Interviewer: How does a binder grip a surface where oily side chains sit among lysines and glutamates? It has to cover the former without stranding the latter away from water. Our target is the RNA polymerase subunit Rpo6 from a Nitrososphaeria archaeon, and our binder is a nanobody.

The target sequence is: MERTEDKYYRRPLTKYEIARIIGGRALQLSLGAFPLVEVKPNDSPIDIAKRELEAGVLPIIIRRRKPDGTYVDIPVNELLKPIEQTVE

The starting nanobody is: QVQLQESGGGLVQPGGSLRLSCAASGDDILIFRTGWYRQAPGHQRELVAVKTGVSSTKYTESVKGRFTISRDNARKMVYLQMNSLKPEDTAVYYCNALILSFSSSSDEPSNYWGQGTQVTVSS

Designer: Every structure here, and every gain, loss or lack of change, is a computed estimate rather than a measurement. Numbering is sequential along each chain, with no antibody scheme.

Interviewer: Take G53→R + S104→N. The binder's G53, in CDR2, grazes target E54, A55 and G56, while S104, in CDR3, makes a backbone hydrogen bond to target K15. Does this variant hold on any differently?

Designer: Yes, it is predicted to lose some hold. No reliable bound arrangement emerges. Arginine may crowd the space beside glycine, but either substitution could be responsible. We keep the starting design.

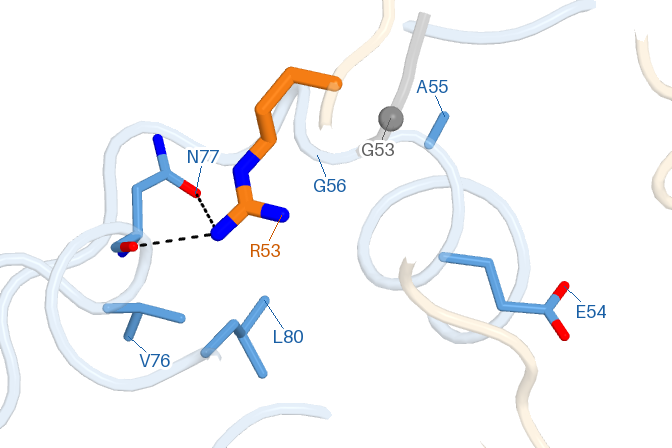
G53→R near target E54, A55 and G56, with the old side chain gray, the new one orange and target residues blue. Dashes in these pictures mark polar contacts in a single prediction; the text goes by what most predictions agree on, which may be fewer bonds.

Interviewer: In CDR1, L30 rests against target K50 and E54, and F32 against I18, L53, E54 and L80. Can I order L30→K + F32→L without worrying about losing binding?

Designer: No, predicted binding drops sharply, and the nanobody's placement becomes uncertain. Lysine could repel target K50, and leucine may underfill the space the ring occupies.

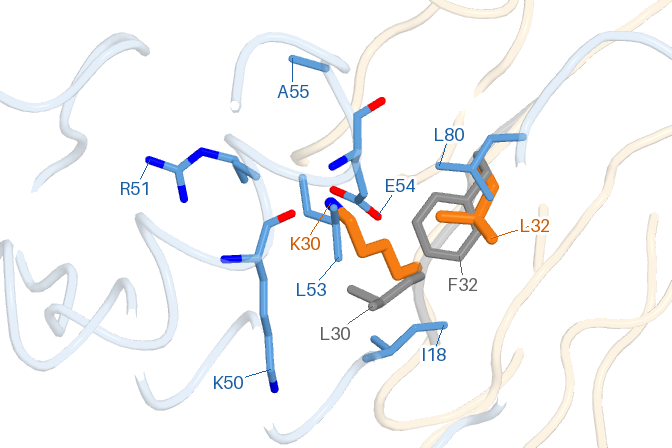
L30→K + F32→L overlaid on the earlier pose, with target I18, K50, L53, E54 and L80.

Interviewer: The binder's D28 forms a salt bridge with target K50, and its S106 brushes target K15. Will the target be bound less tightly after D28→E + S106→K?

Designer: No, about equally tightly in the model. E28 has no lasting contact and K106 still only brushes K15, suggesting the salt bridge is dispensable. Neither substitution is kept.

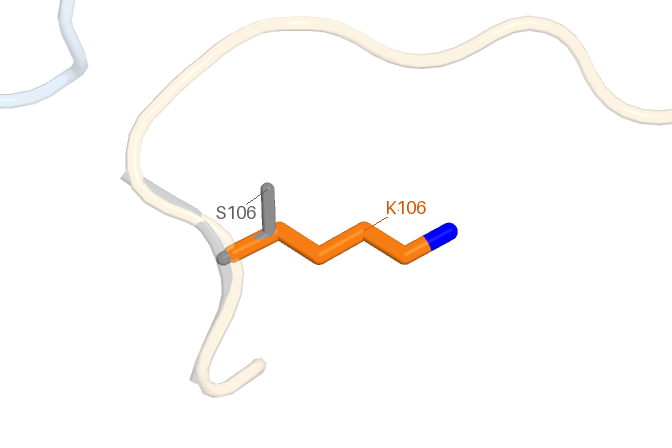
S106→K, with no target residue close enough to draw.

Interviewer: The binder's R33 hydrogen-bonds to the backbone of target K81 and lies along K81, P82 and I83. Its E108 touches target P12. Does R33→Q + E108→A tighten or loosen the complex?

Designer: Neither; modelled binding is about unchanged. Q33 hydrogen-bonds to the backbones of K81 and I83, so a neutral donor can apparently stand in for arginine. A108 only skims P12 and L13, while binder S106 gains a backbone hydrogen bond to target K15. We stay with the start.

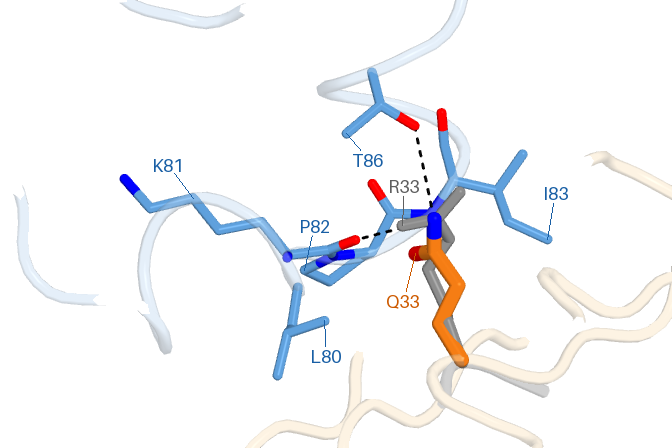
R33→Q beside target K81, P82 and I83.

Interviewer: Next is L30→R + R33→S + F102→H. Besides those CDR1 contacts, this alters F102 in CDR3, which leans on target K15 and I18. Does it improve binding?

Designer: No, predicted binding is much worse, with no dependable pose. Replacing two hydrophobic side chains with polar ones plausibly costs packing, and serine lacks arginine's reach, but I can't separate these effects.

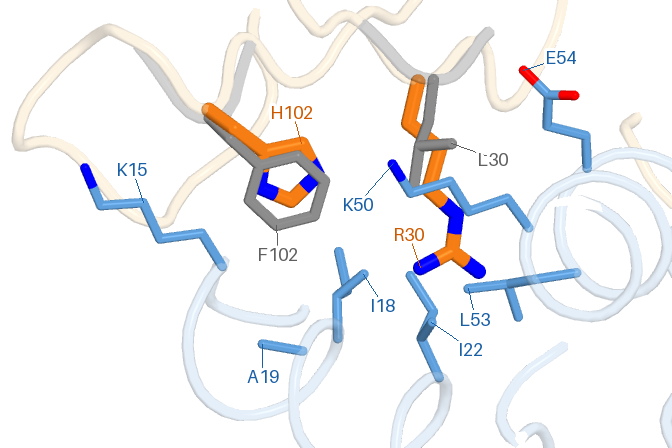
L30→R + F102→H overlaid on the earlier pose, with target K15, I18, K50 and E54.

Interviewer: The binder's I31 makes a backbone hydrogen bond to target E54, and F102 covers target K15 and I18. Up, down or flat: binding after I31→F + F102→D?

Designer: Far down, by prediction. The new contacts can't be trusted, but I suspect aspartate is a poor cover for oily I18, even with positive K15 nearby. The bulkier F31 might also disturb CDR1.

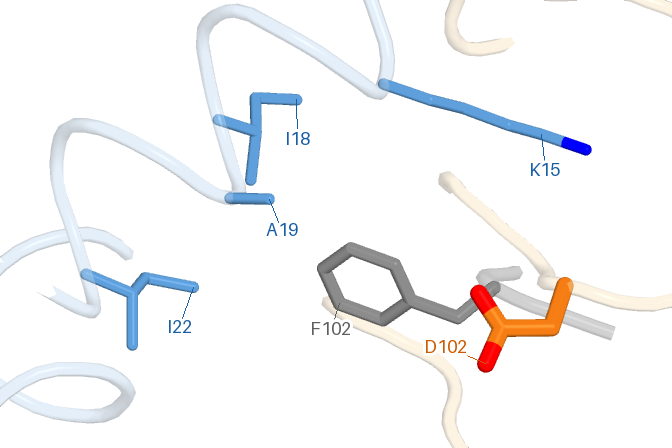
F102→D near target K15, I18, A19 and I22.

Interviewer: The binder's T52 lightly touches target L80 and P82, and its L100 sits against target K15 and I18. If we swap in T52→L + L100→K, does the hold change?

Designer: Yes, the computed hold is far weaker, and no clear placement appears. Lysine would put positive charge beside another lysine and a hydrophobic side chain, though L52 could contribute too.

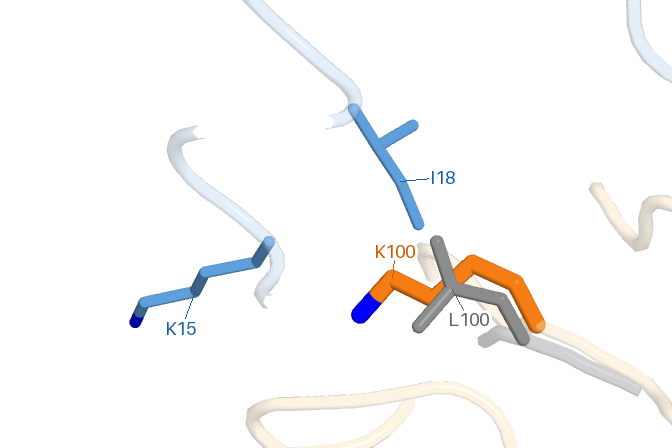
L100→K beside target K15 and I18.

Interviewer: In CDR3, L98 just reaches target L80, E108 touches P12, and N111 touches I83. Can I order L98→Y + E108→V + N111→D without losing binding?

Designer: Yes, binding is predicted to improve greatly. Y98 lies against target L80 and P82, V108 against P12 and T14, and D111 still meets I83. Binder N73 also gains a hydrogen bond to target E54. The broad ring and nonpolar valine probably fit these surfaces better, though their shares aren't separated here. All three carry forward in the best design so far.

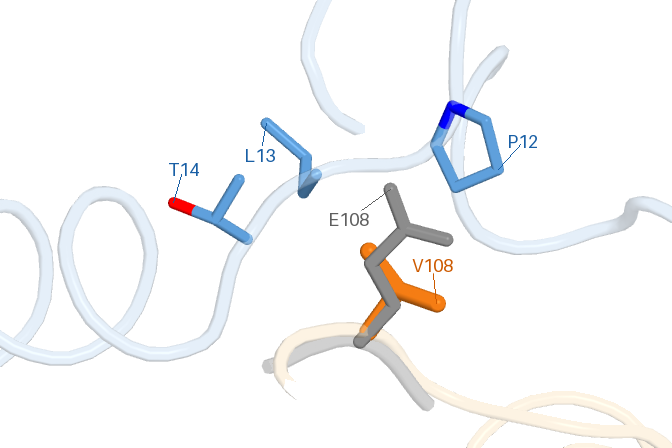
E108→V beside target P12, L13 and T14.

Interviewer: On that design, L30 still meets target K50 and E54, and F32 the patch around L53 and L80. Will the target be bound less tightly after L30→F + F32→K?

Designer: Yes, far less tightly in the prediction, without a trustworthy pose. Burying lysine's charge among leucines would be costly, and a ring at binder position 30 apparently offers no rescue.

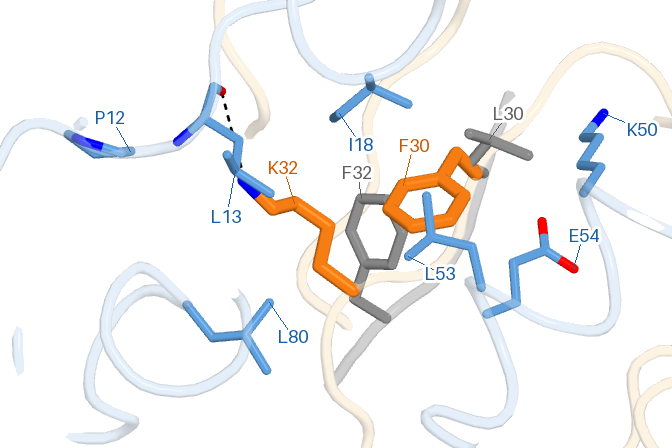
L30→F + F32→K near target I18, K50, L53, E54 and L80.

Interviewer: The binder's Y98 covers target L80 and P82, and D111 meets target I83. Does Y98→D + D111→E tighten or loosen the modelled complex?

Designer: It loosens the modelled complex. Neither new residue keeps a stable contact. A short, charged aspartate probably can't replace the ring's surface, although the longer glutamate may share the blame.

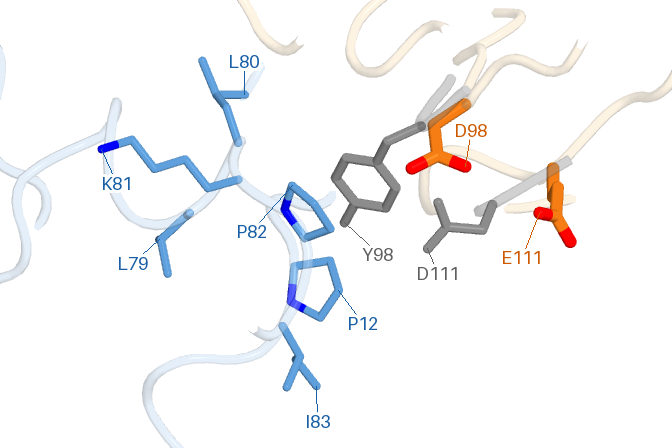
Y98→D + D111→E near target L80, P82 and I83.

Interviewer: The binder's S56 has no consistent contact, V108 rests on target P12 and T14, and D111 on I83. Does S56→N + V108→G + D111→N improve binding?

Designer: No, it's predicted to be roughly neutral, and isn't kept. N56 stays free, G108 only skims the target, and N111 shifts to target P82. Binder N73 loses target E54, and D107 loses its salt bridge to target K15. Meanwhile, binder Y98 adds contact with target K81, and R33 gains a backbone hydrogen bond with target L80 but approaches K81's like charge. Since V108 and D111 seem replaceable, tyrosine is the likeliest source of the earlier gain.

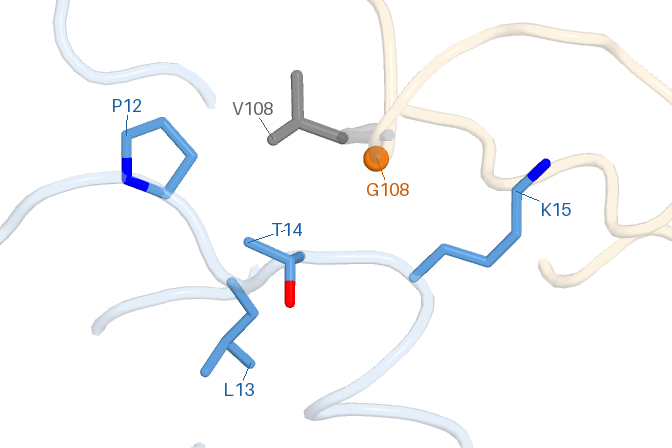
V108→G beside target P12, L13, T14 and K15.

Interviewer: F32→G + G53→E + F102→G changes the rings facing target L53 and K15, plus the glycine near target E54. Is binding up, down or flat?

Designer: Steeply down in the model, with no settled placement. Glycines would remove packing surface and make both loops more flexible, while the glutamate could repel E54.

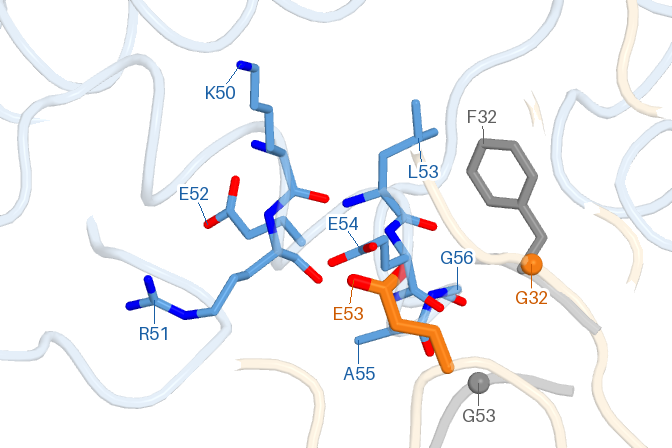
F32→G + G53→E overlaid on the earlier pose, with target L53, E54, A55 and G56.

Interviewer: The binder's L100 contacts target K15 and I18. Its D107 has a salt bridge and a backbone-to-backbone hydrogen bond with K15, and both touches and hydrogen-bonds to target Y16. With L100→V + D107→E, does it hold on differently?

Designer: Yes, it is predicted to hold on better. V100 keeps both partners. E107 retains the backbone bond and the packing on Y16, but loses the salt bridge and the hydrogen bond to Y16. Binder S106 gains a backbone hydrogen bond to K15. The loop may sit more comfortably, though the contacts don't clearly explain the gain. Both substitutions join the best design so far.

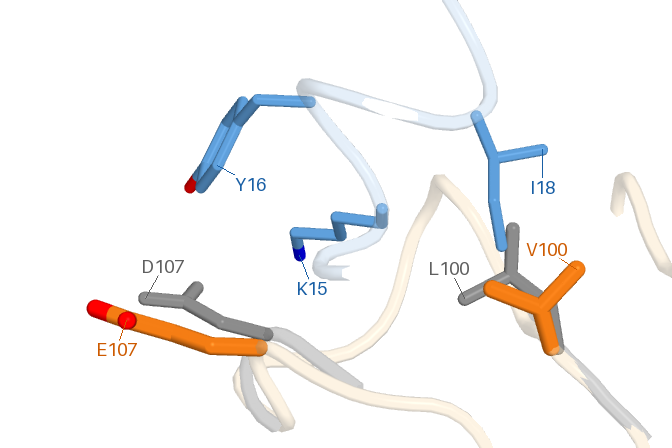
L100→V + D107→E beside target K15, Y16 and I18.

Interviewer: Now the binder's F32 meets target L53, E54 and L80, Y98 meets L80 and P82, and P109 meets I18. Can I order F32→V + Y98→H + P109→I without losing binding?

Designer: No, expected binding falls a long way, and the pose is unresolved. Smaller side chains may leave gaps around target L80, and losing proline could relax CDR3's shape.

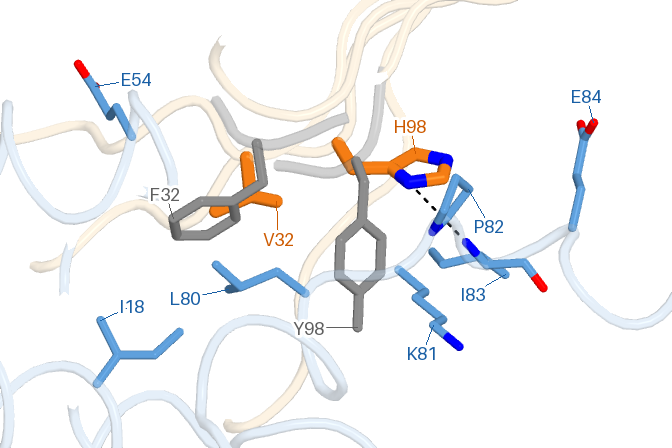
F32→V + Y98→H near target I18, E54, L80 and P82.

Interviewer: I31→R + F32→I + P109→N alters that same phenylalanine and proline, plus I31 with its backbone bond to target E54. Will the target be bound less tightly?

Designer: Yes, much less tightly, as computed. There's no credible arrangement to inspect. Branched isoleucine may not reproduce a flat ring's fit, but the accompanying substitutions prevent a clean verdict.

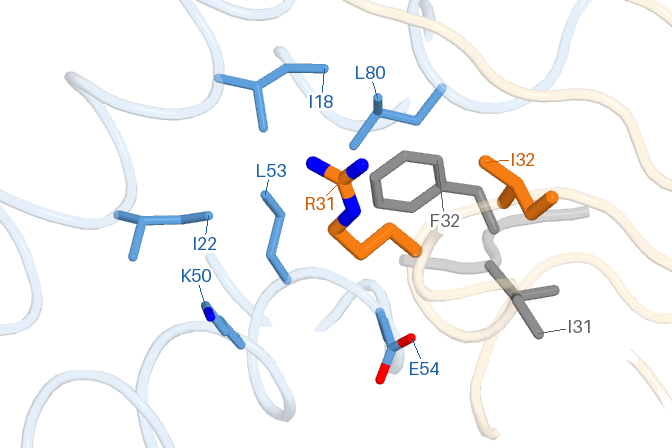
I31→R + F32→I overlaid on the earlier pose, with target I18, L53, E54 and L80.

Interviewer: The binder's F32 lies against target L53, E54 and L80, T52 now touches K81, and D111 grazes P82. Does F32→M + T52→V + D111→E tighten or loosen the complex?

Designer: It greatly loosens the modelled complex. M32 keeps L53 and L80 but loses E54, V52 touches L80 and K81, and E111 has no stable partner. Elsewhere, binder R33 loses its packing on K81, and Y98 comes off L80 and P82. The substitutions may therefore act partly by unseating the tyrosine.

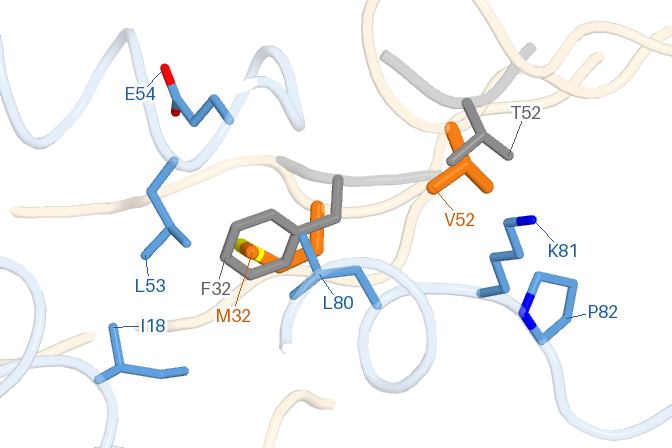
F32→M + T52→V near target L53, E54, L80 and K81.

Interviewer: With Y98 on target L80 and P82, and S104 making its backbone hydrogen bond to target K15, does Y98→N + S104→L improve binding?

Designer: No, it makes predicted binding far worse. N98 has no persistent contact, while L104 preserves the backbone bond. Binder V108 loses target P12, though T52 gains packing on target L80 and S101 a backbone hydrogen bond to K15. The missing ring is the likelier cause.

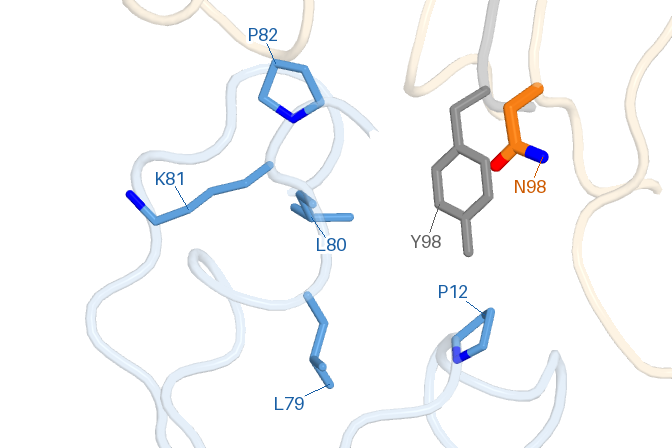
Y98→N near target L80, K81 and P82.

Interviewer: Which design comes out best overall?

Designer: The one carrying L98→Y + L100→V + D107→E + E108→V + N111→D. Its interface is confidently modelled, and its predicted binding is far better than the starting design's.

Its sequence is: QVQLQESGGGLVQPGGSLRLSCAASGDDILIFRTGWYRQAPGHQRELVAVKTGVSSTKYTESVKGRFTISRDNARKMVYLQMNSLKPEDTAVYYCNAYIVSFSSSSEVPSDYWGQGTQVTVSS

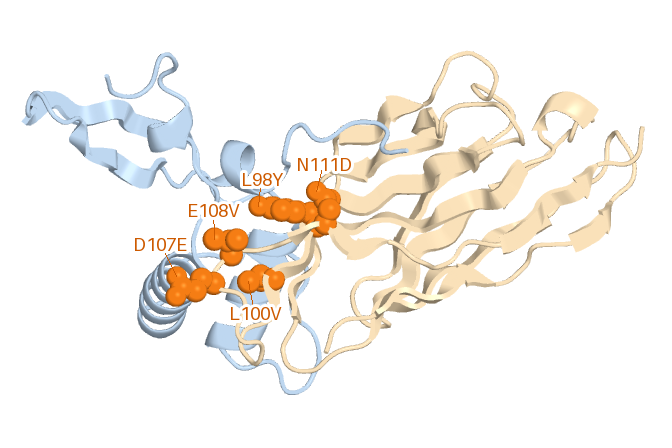
The final complex, with the target pale blue, the binder pale orange and side chains that differ from the start as orange spheres.

Interviewer: What does this target want from a binder?

Designer: The predictions favor aromatic side chains around target L80: binder F32, which also meets L53 and E54, and Y98, which also meets P82. Every variant replacing either fares worse, although always alongside other substitutions. They also favor hydrophobic cover for target K15 and I18, with valine or leucine at binder position 100 and phenylalanine at 102. Keeping binder L30, P109 and the small G53 looks prudent, on less direct evidence.

Hydrogen bonds involving backbone atoms frame this packing, linking binder I31, V54 and R71 to target E54 and A55, and binder S104, S106 and E107 to target K15. Binder K76 pairs with E54, but the salt bridges from positions 28 and 107 appear optional, and positions 56, 106 and 108 tolerate the changes tried. The predictions favor leaving charge at the exposed edges, and avoiding charged side chains at binder positions 32, 98, 100 and 102, or smaller replacements for the rings.